# Redesigning a minibinder against a Hydrogenophaga DUF995 protein

An arginine stands out on the strands of this target, a DUF995 domain-containing protein from Hydrogenophaga, with both a helix and a loop of the starting minibinder gathered around it. That 64-residue binder reaches the site through two helices and a long tail. Every structure here, and every verdict on whether binding rises, falls or holds, is computed rather than measured.

Target sequence: MRVSLALTSFLFCLCSASAQTTFPTEYPAEATAIAGTDLTARLAGKVFTVKSATNGNWRLEFDNRGYVFVDTDQGFRDNGPWLVEGEKWCTKLPKAGDNCSELYAVGNVLYYKRARNGEVVPMTLR

Starting binder: MEEYTEEDLLIIFLKGLIEYIDYLKKYDPELVKEAKKIYYEVSKRLFKVRGYPDSNDYEDENYL

A model of the two together, with the target as the first chain:
């Protein structure tokens, strides 16, 4: 006789564990959108760490000159203008590519959606 | 009287250059590659002024 107990407990553990190396595509359910008129106050002059499930971590430094710097501990570095358009913050980075996203918050943690792949990433103040 | 630092001047130039690259993508796409070469050189100088080691020249859309 085989071990047929695989039948019961396995079903749902398998669904969550085995195939899911994917990334979040939805903001947390408890997150609240930051209004476009508040985006500058939340970003300008501040430095964040972004943690991606797929691409590691990077540093975003928003300065008060409408400029943003991105860098990683692997030596990637880019820079470019950032601005607010409606309810979104937008960046133009010649190496990293362009991005526009809303900004959401859960407490002190911010979230945005990557234009590249739709991944929702946490962004924490450094 | 305000005095511009080298960093300030580099940022002013790069903002204009990035807008120019957007213009070139639309009107003279064959020139985009040359304009990006200038961006890479000036961006390296900006990061150097900011105290970072030399950056690479490759594009990597994994970080934003």
């Amino acid at each position: 006789m085989r071990v047929s107990l695989a039948l019961t407990s396995f079903l749902f553990c398998l669904c969550s564990a085995s195939a899911q190396t994917t990334f979040p595509t939805e903001y947390p359910a408890e997150a609240t959108a930051i209004a476009g008129t508040d985006l500058t106050a939340r970003l300008a002059g501040k430095v964040f760490t972004v943690k991606s499930a797929t691409n590691g971590n990077w540093r975003l430094e928003f300065d008060n000159r409408g400029y943003v710097f991105v860098d990683t501990d692997q030596g990637f570095r880019d820079n470019g203008p950032w601005l607010v358009e409606g309810e979104k913050w937008c960046t133009k980075l010649p190496k990293a590519g362009d991005n526009c996203s809303e900004l959401y918050a859960v407490g002190n943690v911010l979230y945005y959606k990557r234009a590249r792949n739709g991944e929702v990433v946490p962004m924490t103040l450094r | 009287m305000e005095e511009y630092t080298e960093e300030d001047l580099l940022i002013i130039f790069l903002k204009g250059l990035i807008e120019y690259i957007d213009y070139l993508k639309k009107y003279d796409p064959e020139l985009v590659k040359e304009a990006k070469k200038i961006y890479y050189e000036v961006s390296k100088r900006l990061f150097k002024v900011r105290g970072y080691p030399d950056s690479n020249d490759y594009e990597d859309e994994n970080y934003l």

Each round changes binder residues in the best design so far, initially this starting sequence.

## Round 1: phenylalanine in place of Ile11, glutamate in place of Lys15, arginine in place of Tyr52

This variant is predicted to bind less avidly than the best design so far. In helix 1, Phe11 keeps isoleucine's partners, but Glu15 loses lysine's hydrogen bond to the target's Arg65 backbone. In the tail, Arg52 pairs with target Asp71 while approaching target Arg59 and Arg77. Repulsion may contribute, though no replacement is isolated.

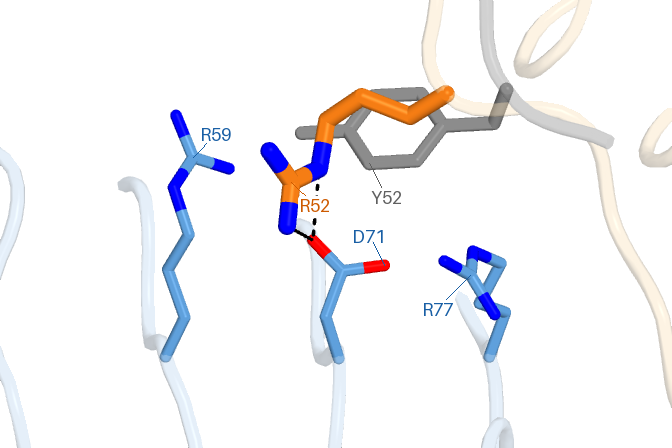
Arginine (orange) in place of Tyr52 (gray), with target Arg59, Asp71 and Arg77 (blue). Dashes in these pictures mark polar contacts in a single prediction; only those that persist from model to model count as bonds in the text.

## Round 2: phenylalanine in place of Tyr58

The predicted classification is affinity-neutral. Tyrosine in the tail rests against target Phe76, whereas phenylalanine only grazes it, suggesting that this contact adds little.

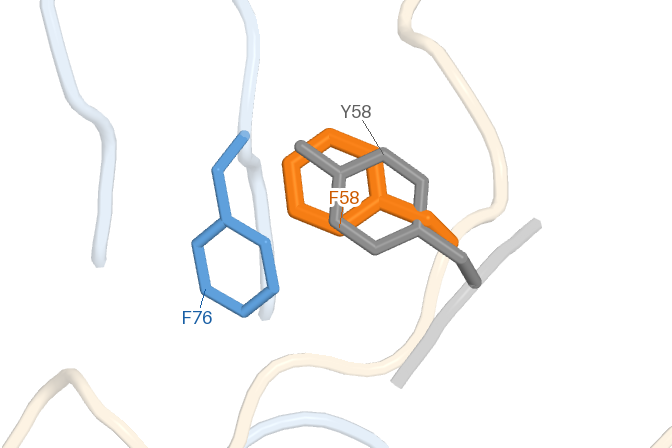
Phenylalanine in place of Tyr58, with target Phe76.

## Round 3: leucine in place of Ser43

The binder with Leu43 is a weaker predicted hit. Serine in helix 2 hydrogen-bonds to target Asn79. Leucine lies against Asn79 and neighbouring Asp78 but has no hydroxyl to offer, probably a poor trade on this polar patch.

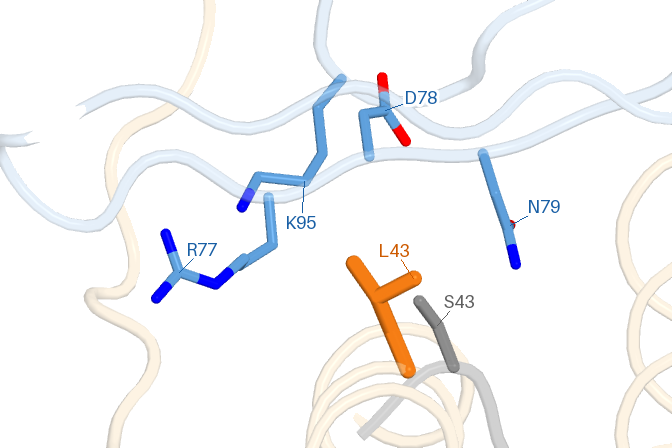
Leucine in place of Ser43, with target Arg77, Asp78, Asn79 and Lys95.

## Round 4: tyrosine in place of Asp8, histidine in place of Ile18 and Phe47

This variant is expected to bind less avidly. Tyr8 gives up a salt bridge to target Arg65, while His18 gains a hydrogen bond to the target's Lys92 backbone. In helix 2, His47 bonds to target Asn79 but loses phenylalanine's contact with target Phe69. The losses may outweigh the new bonds.

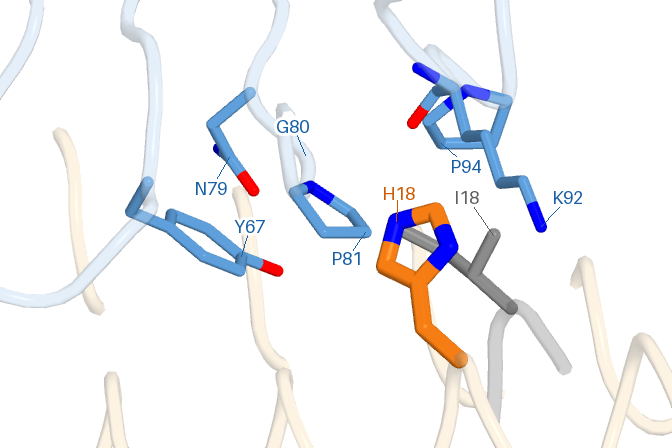
Histidine in place of Ile18, with target Gly80, Pro81, Lys92 and Pro94.

## Round 5: lysine in place of Leu46, methionine in place of Arg50 and Leu64

The computed classification is strongly affinity-reducing, and no reliable complex emerges. Leu46 and Arg50 originally cover target Phe69, with Arg50 also pairing with target Glu61. The terminal Leu64 nestles against target Leu60 and Leu93. Disturbing any of these could be responsible.

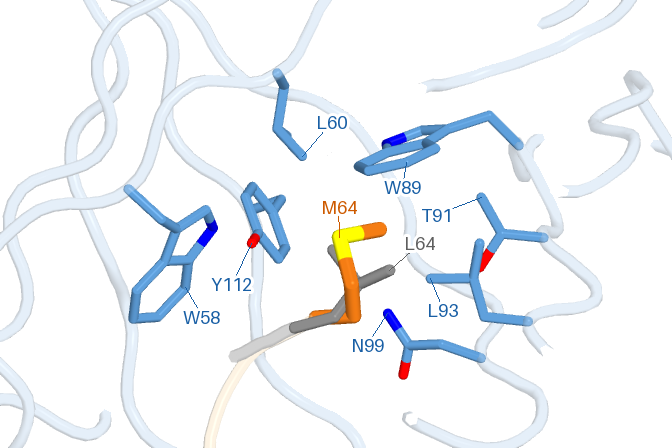
Methionine in place of Leu64, with target Trp58, Leu60, Thr91 and Leu93.

## Round 6: lysine in place of Ile11, serine in place of Ile18, glutamate in place of Asp22

This binder is a far weaker predicted hit, with no dependable placement on the target. Ile11 normally meets target Arg65 and Tyr67, Ile18 meets target Pro81 and Pro94, and Asp22 pairs with target Lys92. A lysine beside Arg65 is a plausible but unproven culprit.

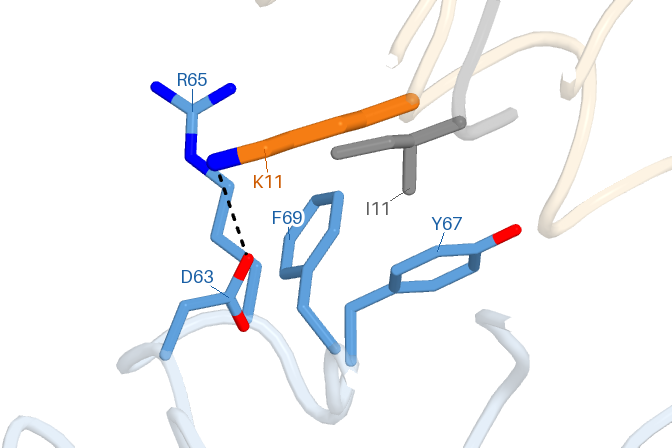
Lysine in place of Ile11, with target Asp63, Arg65, Tyr67 and Phe69.

## Round 7: histidine in place of Tyr58

The His58 variant is predicted to bind about as well as the best design so far. Histidine only brushes target Phe76 and Lys95, again suggesting that tyrosine's closer fit is dispensable.

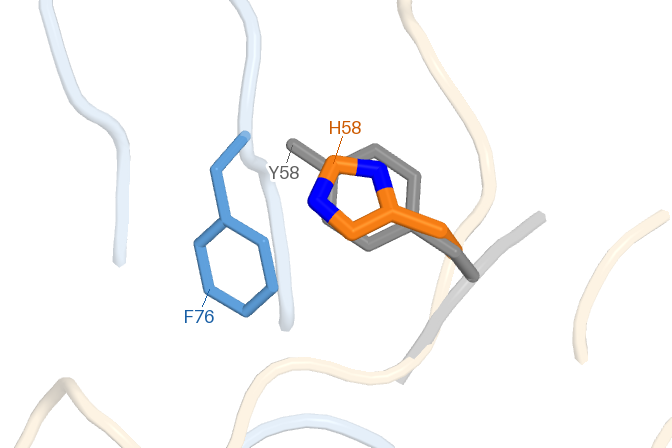
Histidine in place of Tyr58, with target Phe76.

## Round 8: tyrosine in place of Leu14

The prediction is strongly affinity-reducing, with the binder's position left unresolved. Leucine in helix 1 makes only glancing contact with target Tyr67 and Asn79, so lost contacts hardly explain this. The larger ring may crowd the interface or disturb the binder's fold.

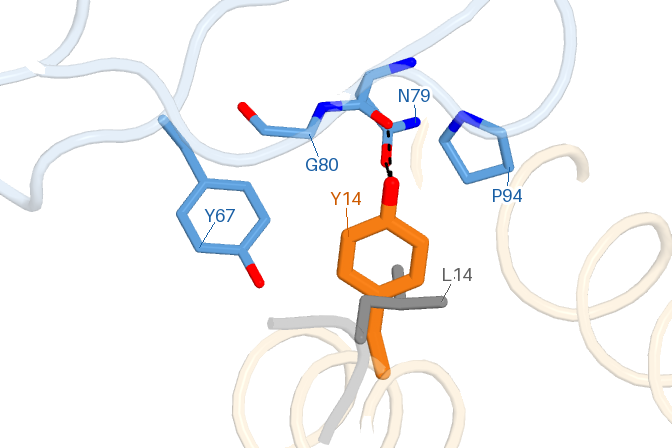
Tyrosine in place of Leu14, with target Tyr67, Asn79, Gly80 and Pro94.

## Round 9: threonine in place of Tyr39, arginine in place of Leu46, alanine in place of Leu64

This binder is a much weaker computed hit, without a trustworthy bound structure. Tyr39 in helix 2 normally bonds to target Asp78 and leans on target Pro94 and Lys95. Threonine probably cannot span that distance, but the charge at 46 or the shortened side chain at 64 could matter just as much.

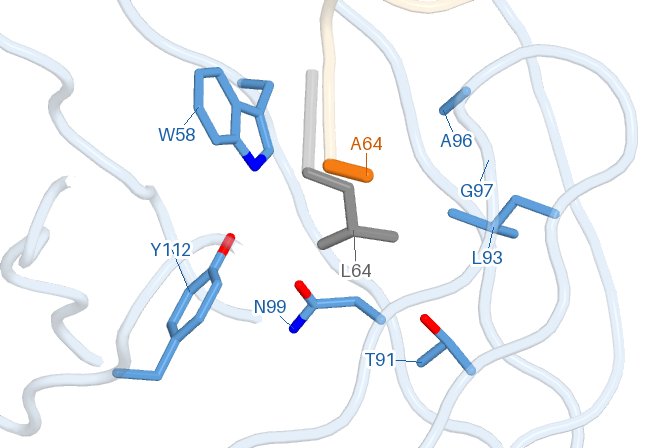
Alanine in place of Leu64, with target Trp58, Thr91, Leu93 and Tyr112.

## Round 10: glutamine in place of Pro53

The Gln53 variant is expected to bind about as well as the best design so far. Proline in the tail touches target Arg77, while glutamine finds no lasting partner. A new bond from the binder's Asp54 backbone to Arg77 may compensate.

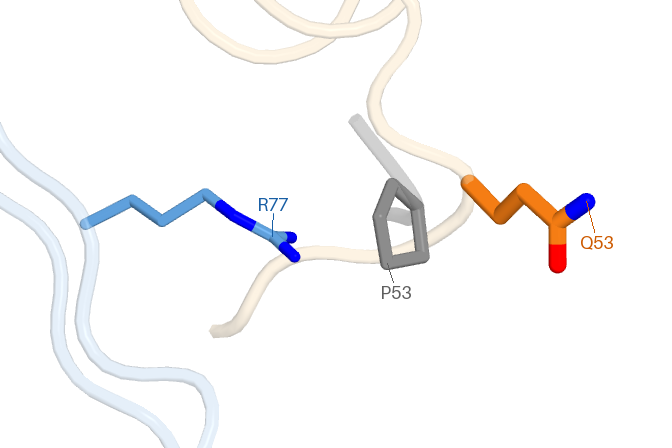
Glutamine in place of Pro53, with target Arg77.

## Round 11: tryptophan in place of Leu46

The predicted classification is affinity-reducing. Tryptophan keeps leucine's contact with target Phe69, but binder Tyr39 loses its hold on target Asp78 and Lys95, and helix 1 contacts shift. The extra bulk seems to reseat the helices unfavorably.

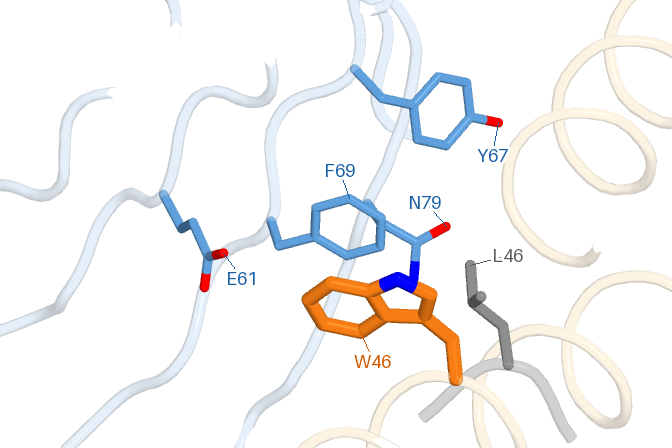
Tryptophan in place of Leu46, with target Glu61, Tyr67, Phe69 and Asn79.

## Round 12: tryptophan in place of Phe47

The binder with Trp47 is a far stronger predicted hit and becomes the best design so far. Phenylalanine covers target Phe69, Arg77, Asp78 and Asn79. Tryptophan leaves Asn79 but extends to target Val70 and Asp71. Its broader ring plausibly covers the strands more fully, and such electron-rich rings suit a neighbouring arginine.

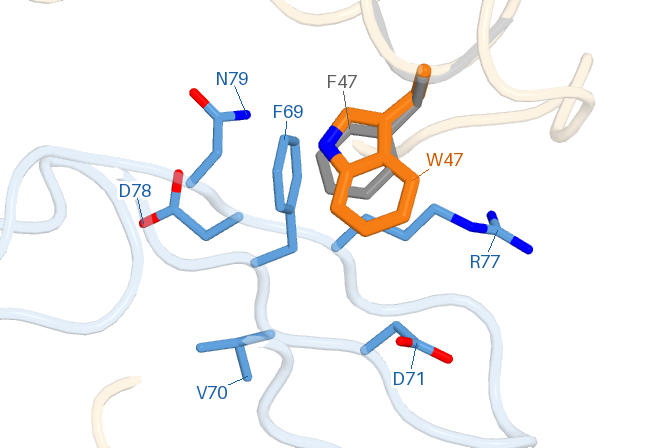
Tryptophan in place of Phe47, with target Phe69, Val70, Asp71 and Arg77.

## Round 13: arginine in place of Lys15, proline in place of Asp54, arginine in place of Glu59

This variant is predicted to bind more avidly, and all three replacements are carried forward alongside Trp47. Arg15 keeps lysine's contacts with target Arg65 and Tyr67 and adds a hydrogen bond to the target's Gly66 backbone.

In the tail, Pro54 loses aspartate's backbone bond to target Arg77, which binder Pro53 now supplies. Binder Arg59 only skims target Lys95, where glutamate sat closer. Arg15's extra bond is an attractive explanation, but the credit cannot be divided.

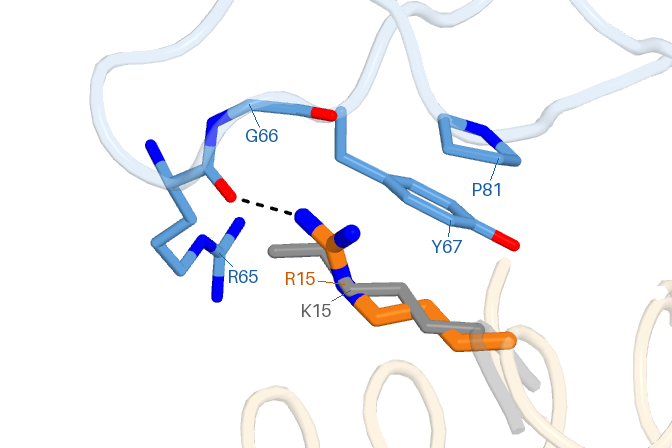
Arginine in place of Lys15, with target Arg65, Gly66, Tyr67 and Pro81.

## Round 14: arginine in place of Lys25

The computed classification is affinity-neutral. Lysine in helix 1 has no consistent partner, and arginine just reaches target Pro94, so the position looks peripheral.

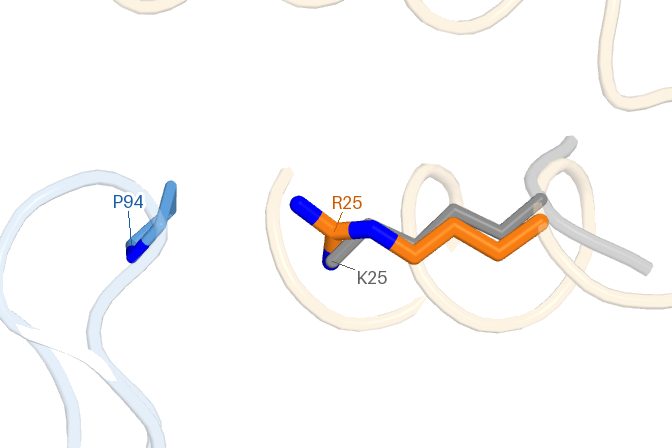
Arginine in place of Lys25, with target Pro94.

## Round 15: serine in place of Ile18

The binder with Ser18 is a comparable predicted hit. Serine keeps target Pro81 but loses Lys92 and Pro94, while binder Tyr39 moves its hydrogen bond from target Asp78 to Tyr67. This tolerance suggests that Ser18 alone does not explain round 6, although the background differs.

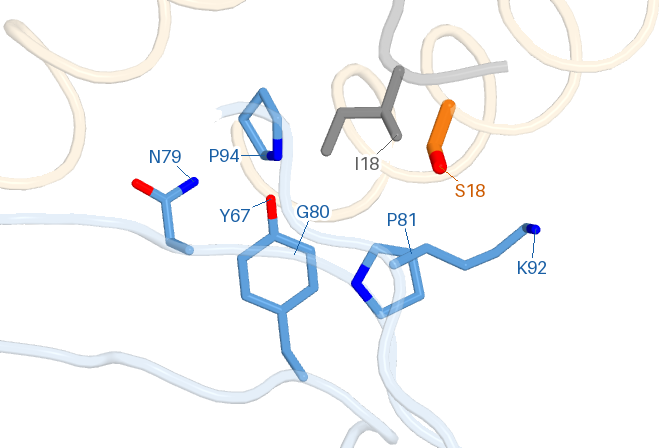
Serine in place of Ile18, with target Pro81, Lys92 and Pro94.

## Round 16: glutamate in place of Asp8, tryptophan in place of Tyr39, methionine in place of Ser55

This variant is expected to bind less avidly. Glu8 keeps the charge yet loses the salt bridge to target Arg65. Trp39 still meets target Pro94 and Lys95 but lacks tyrosine's hydrogen bonds to target Asp78 and Asn79. Met55 in the tail drops serine's bond to the target's Gly75 backbone. Any of these polar losses could contribute.

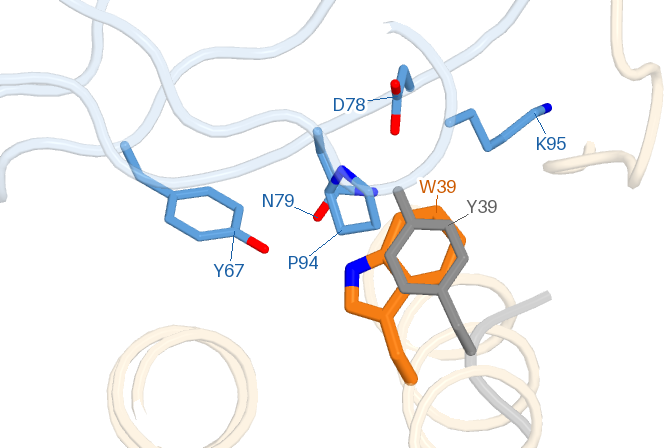
Tryptophan in place of Tyr39, with target Asp78, Asn79, Pro94 and Lys95.

## Round 17: serine in place of Ile18, tryptophan in place of Tyr39, glycine in place of Asn62

The prediction is affinity-reducing. Ser18 keeps only faint contacts, and Trp39 again forgoes tyrosine's hydrogen bonds. In the tail, Gly62 loses a backbone bond to target Arg114 and loosens against target Arg116. Since Ser18 alone is tolerated, suspicion falls on the other two.

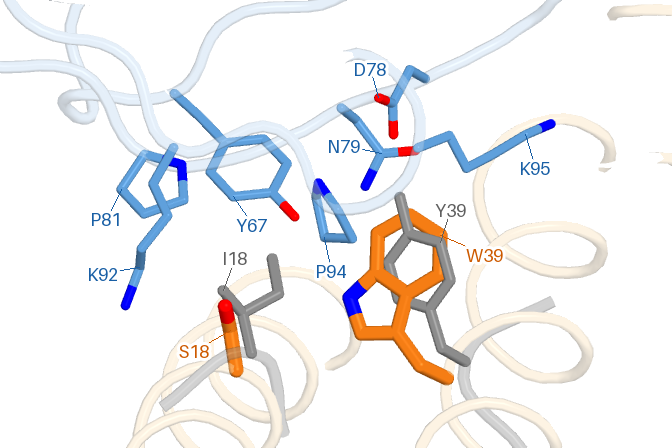
Tryptophan in place of Tyr39 and serine in place of Ile18, with target Asp78, Asn79, Pro81 and Pro94.

## Round 18: serine in place of Ile18, arginine in place of Lys25, glycine in place of Asn62

This binder is a comparable predicted hit. Ser18 retains target Pro81, Arg25 stays unengaged, and Gly62 now makes backbone bonds to target Lys95 and Arg116. With Ser18 and Gly62 tolerated here, Trp39 is the likeliest liability in round 17.

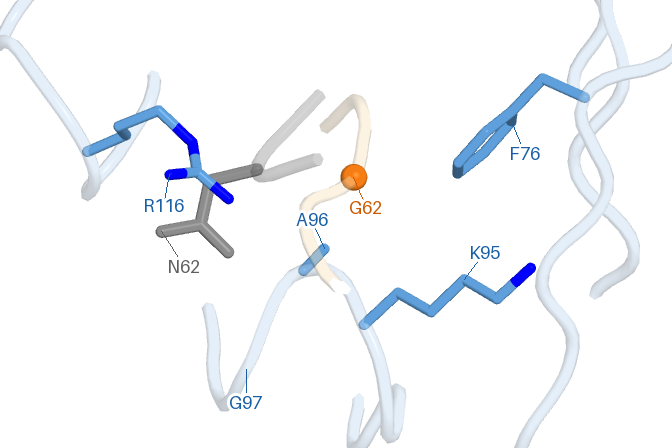
Glycine in place of Asn62, with target Phe76, Lys95, Ala96 and Arg116.

## The final design and what this target wants

The overall best comes from round 13. It carries Arg15, Trp47, Pro54 and Arg59, and is predicted to bind far better than the start.

Final binder: MEEYTEEDLLIIFLRGLIEYIDYLKKYDPELVKEAKKIYYEVSKRLWKVRGYPPSNDYRDENYL

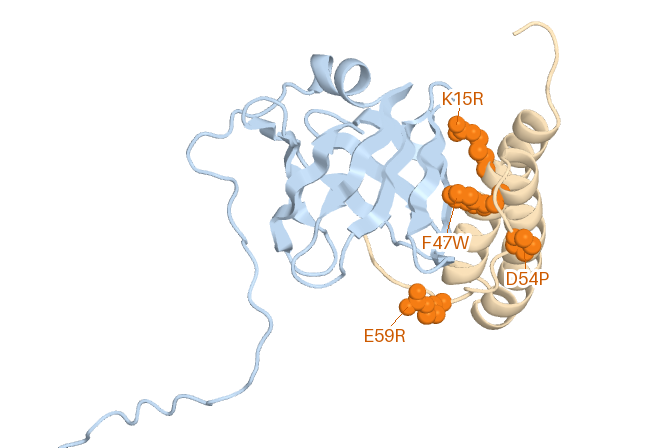
The final complex, with the target pale blue, the binder pale orange and the changed side chains as orange spheres.

The predictions most clearly favor tryptophan at binder position 47, spread over target Phe69, Val70, Asp71 and Arg77. They also favor leucine at 14 and 46 over the bulkier aromatics tried, and serine over leucine at 43, facing target Asn79.

Evidence from combined replacements is less certain. It supports tyrosine's hydroxyl at binder position 39, and Asp8, Ile11 and Arg15 around the target's Arg65 to Tyr67 stretch. Binder Arg50 and Leu64 also look worth keeping, for a salt bridge and a hydrophobic anchor respectively.

Binder positions 18, 25, 53, 58 and 62 accept at least some change. The modelling argues against extra bulk at 14, 43 and 46 and, more tentatively, against positive charge at 11, 46 and 52.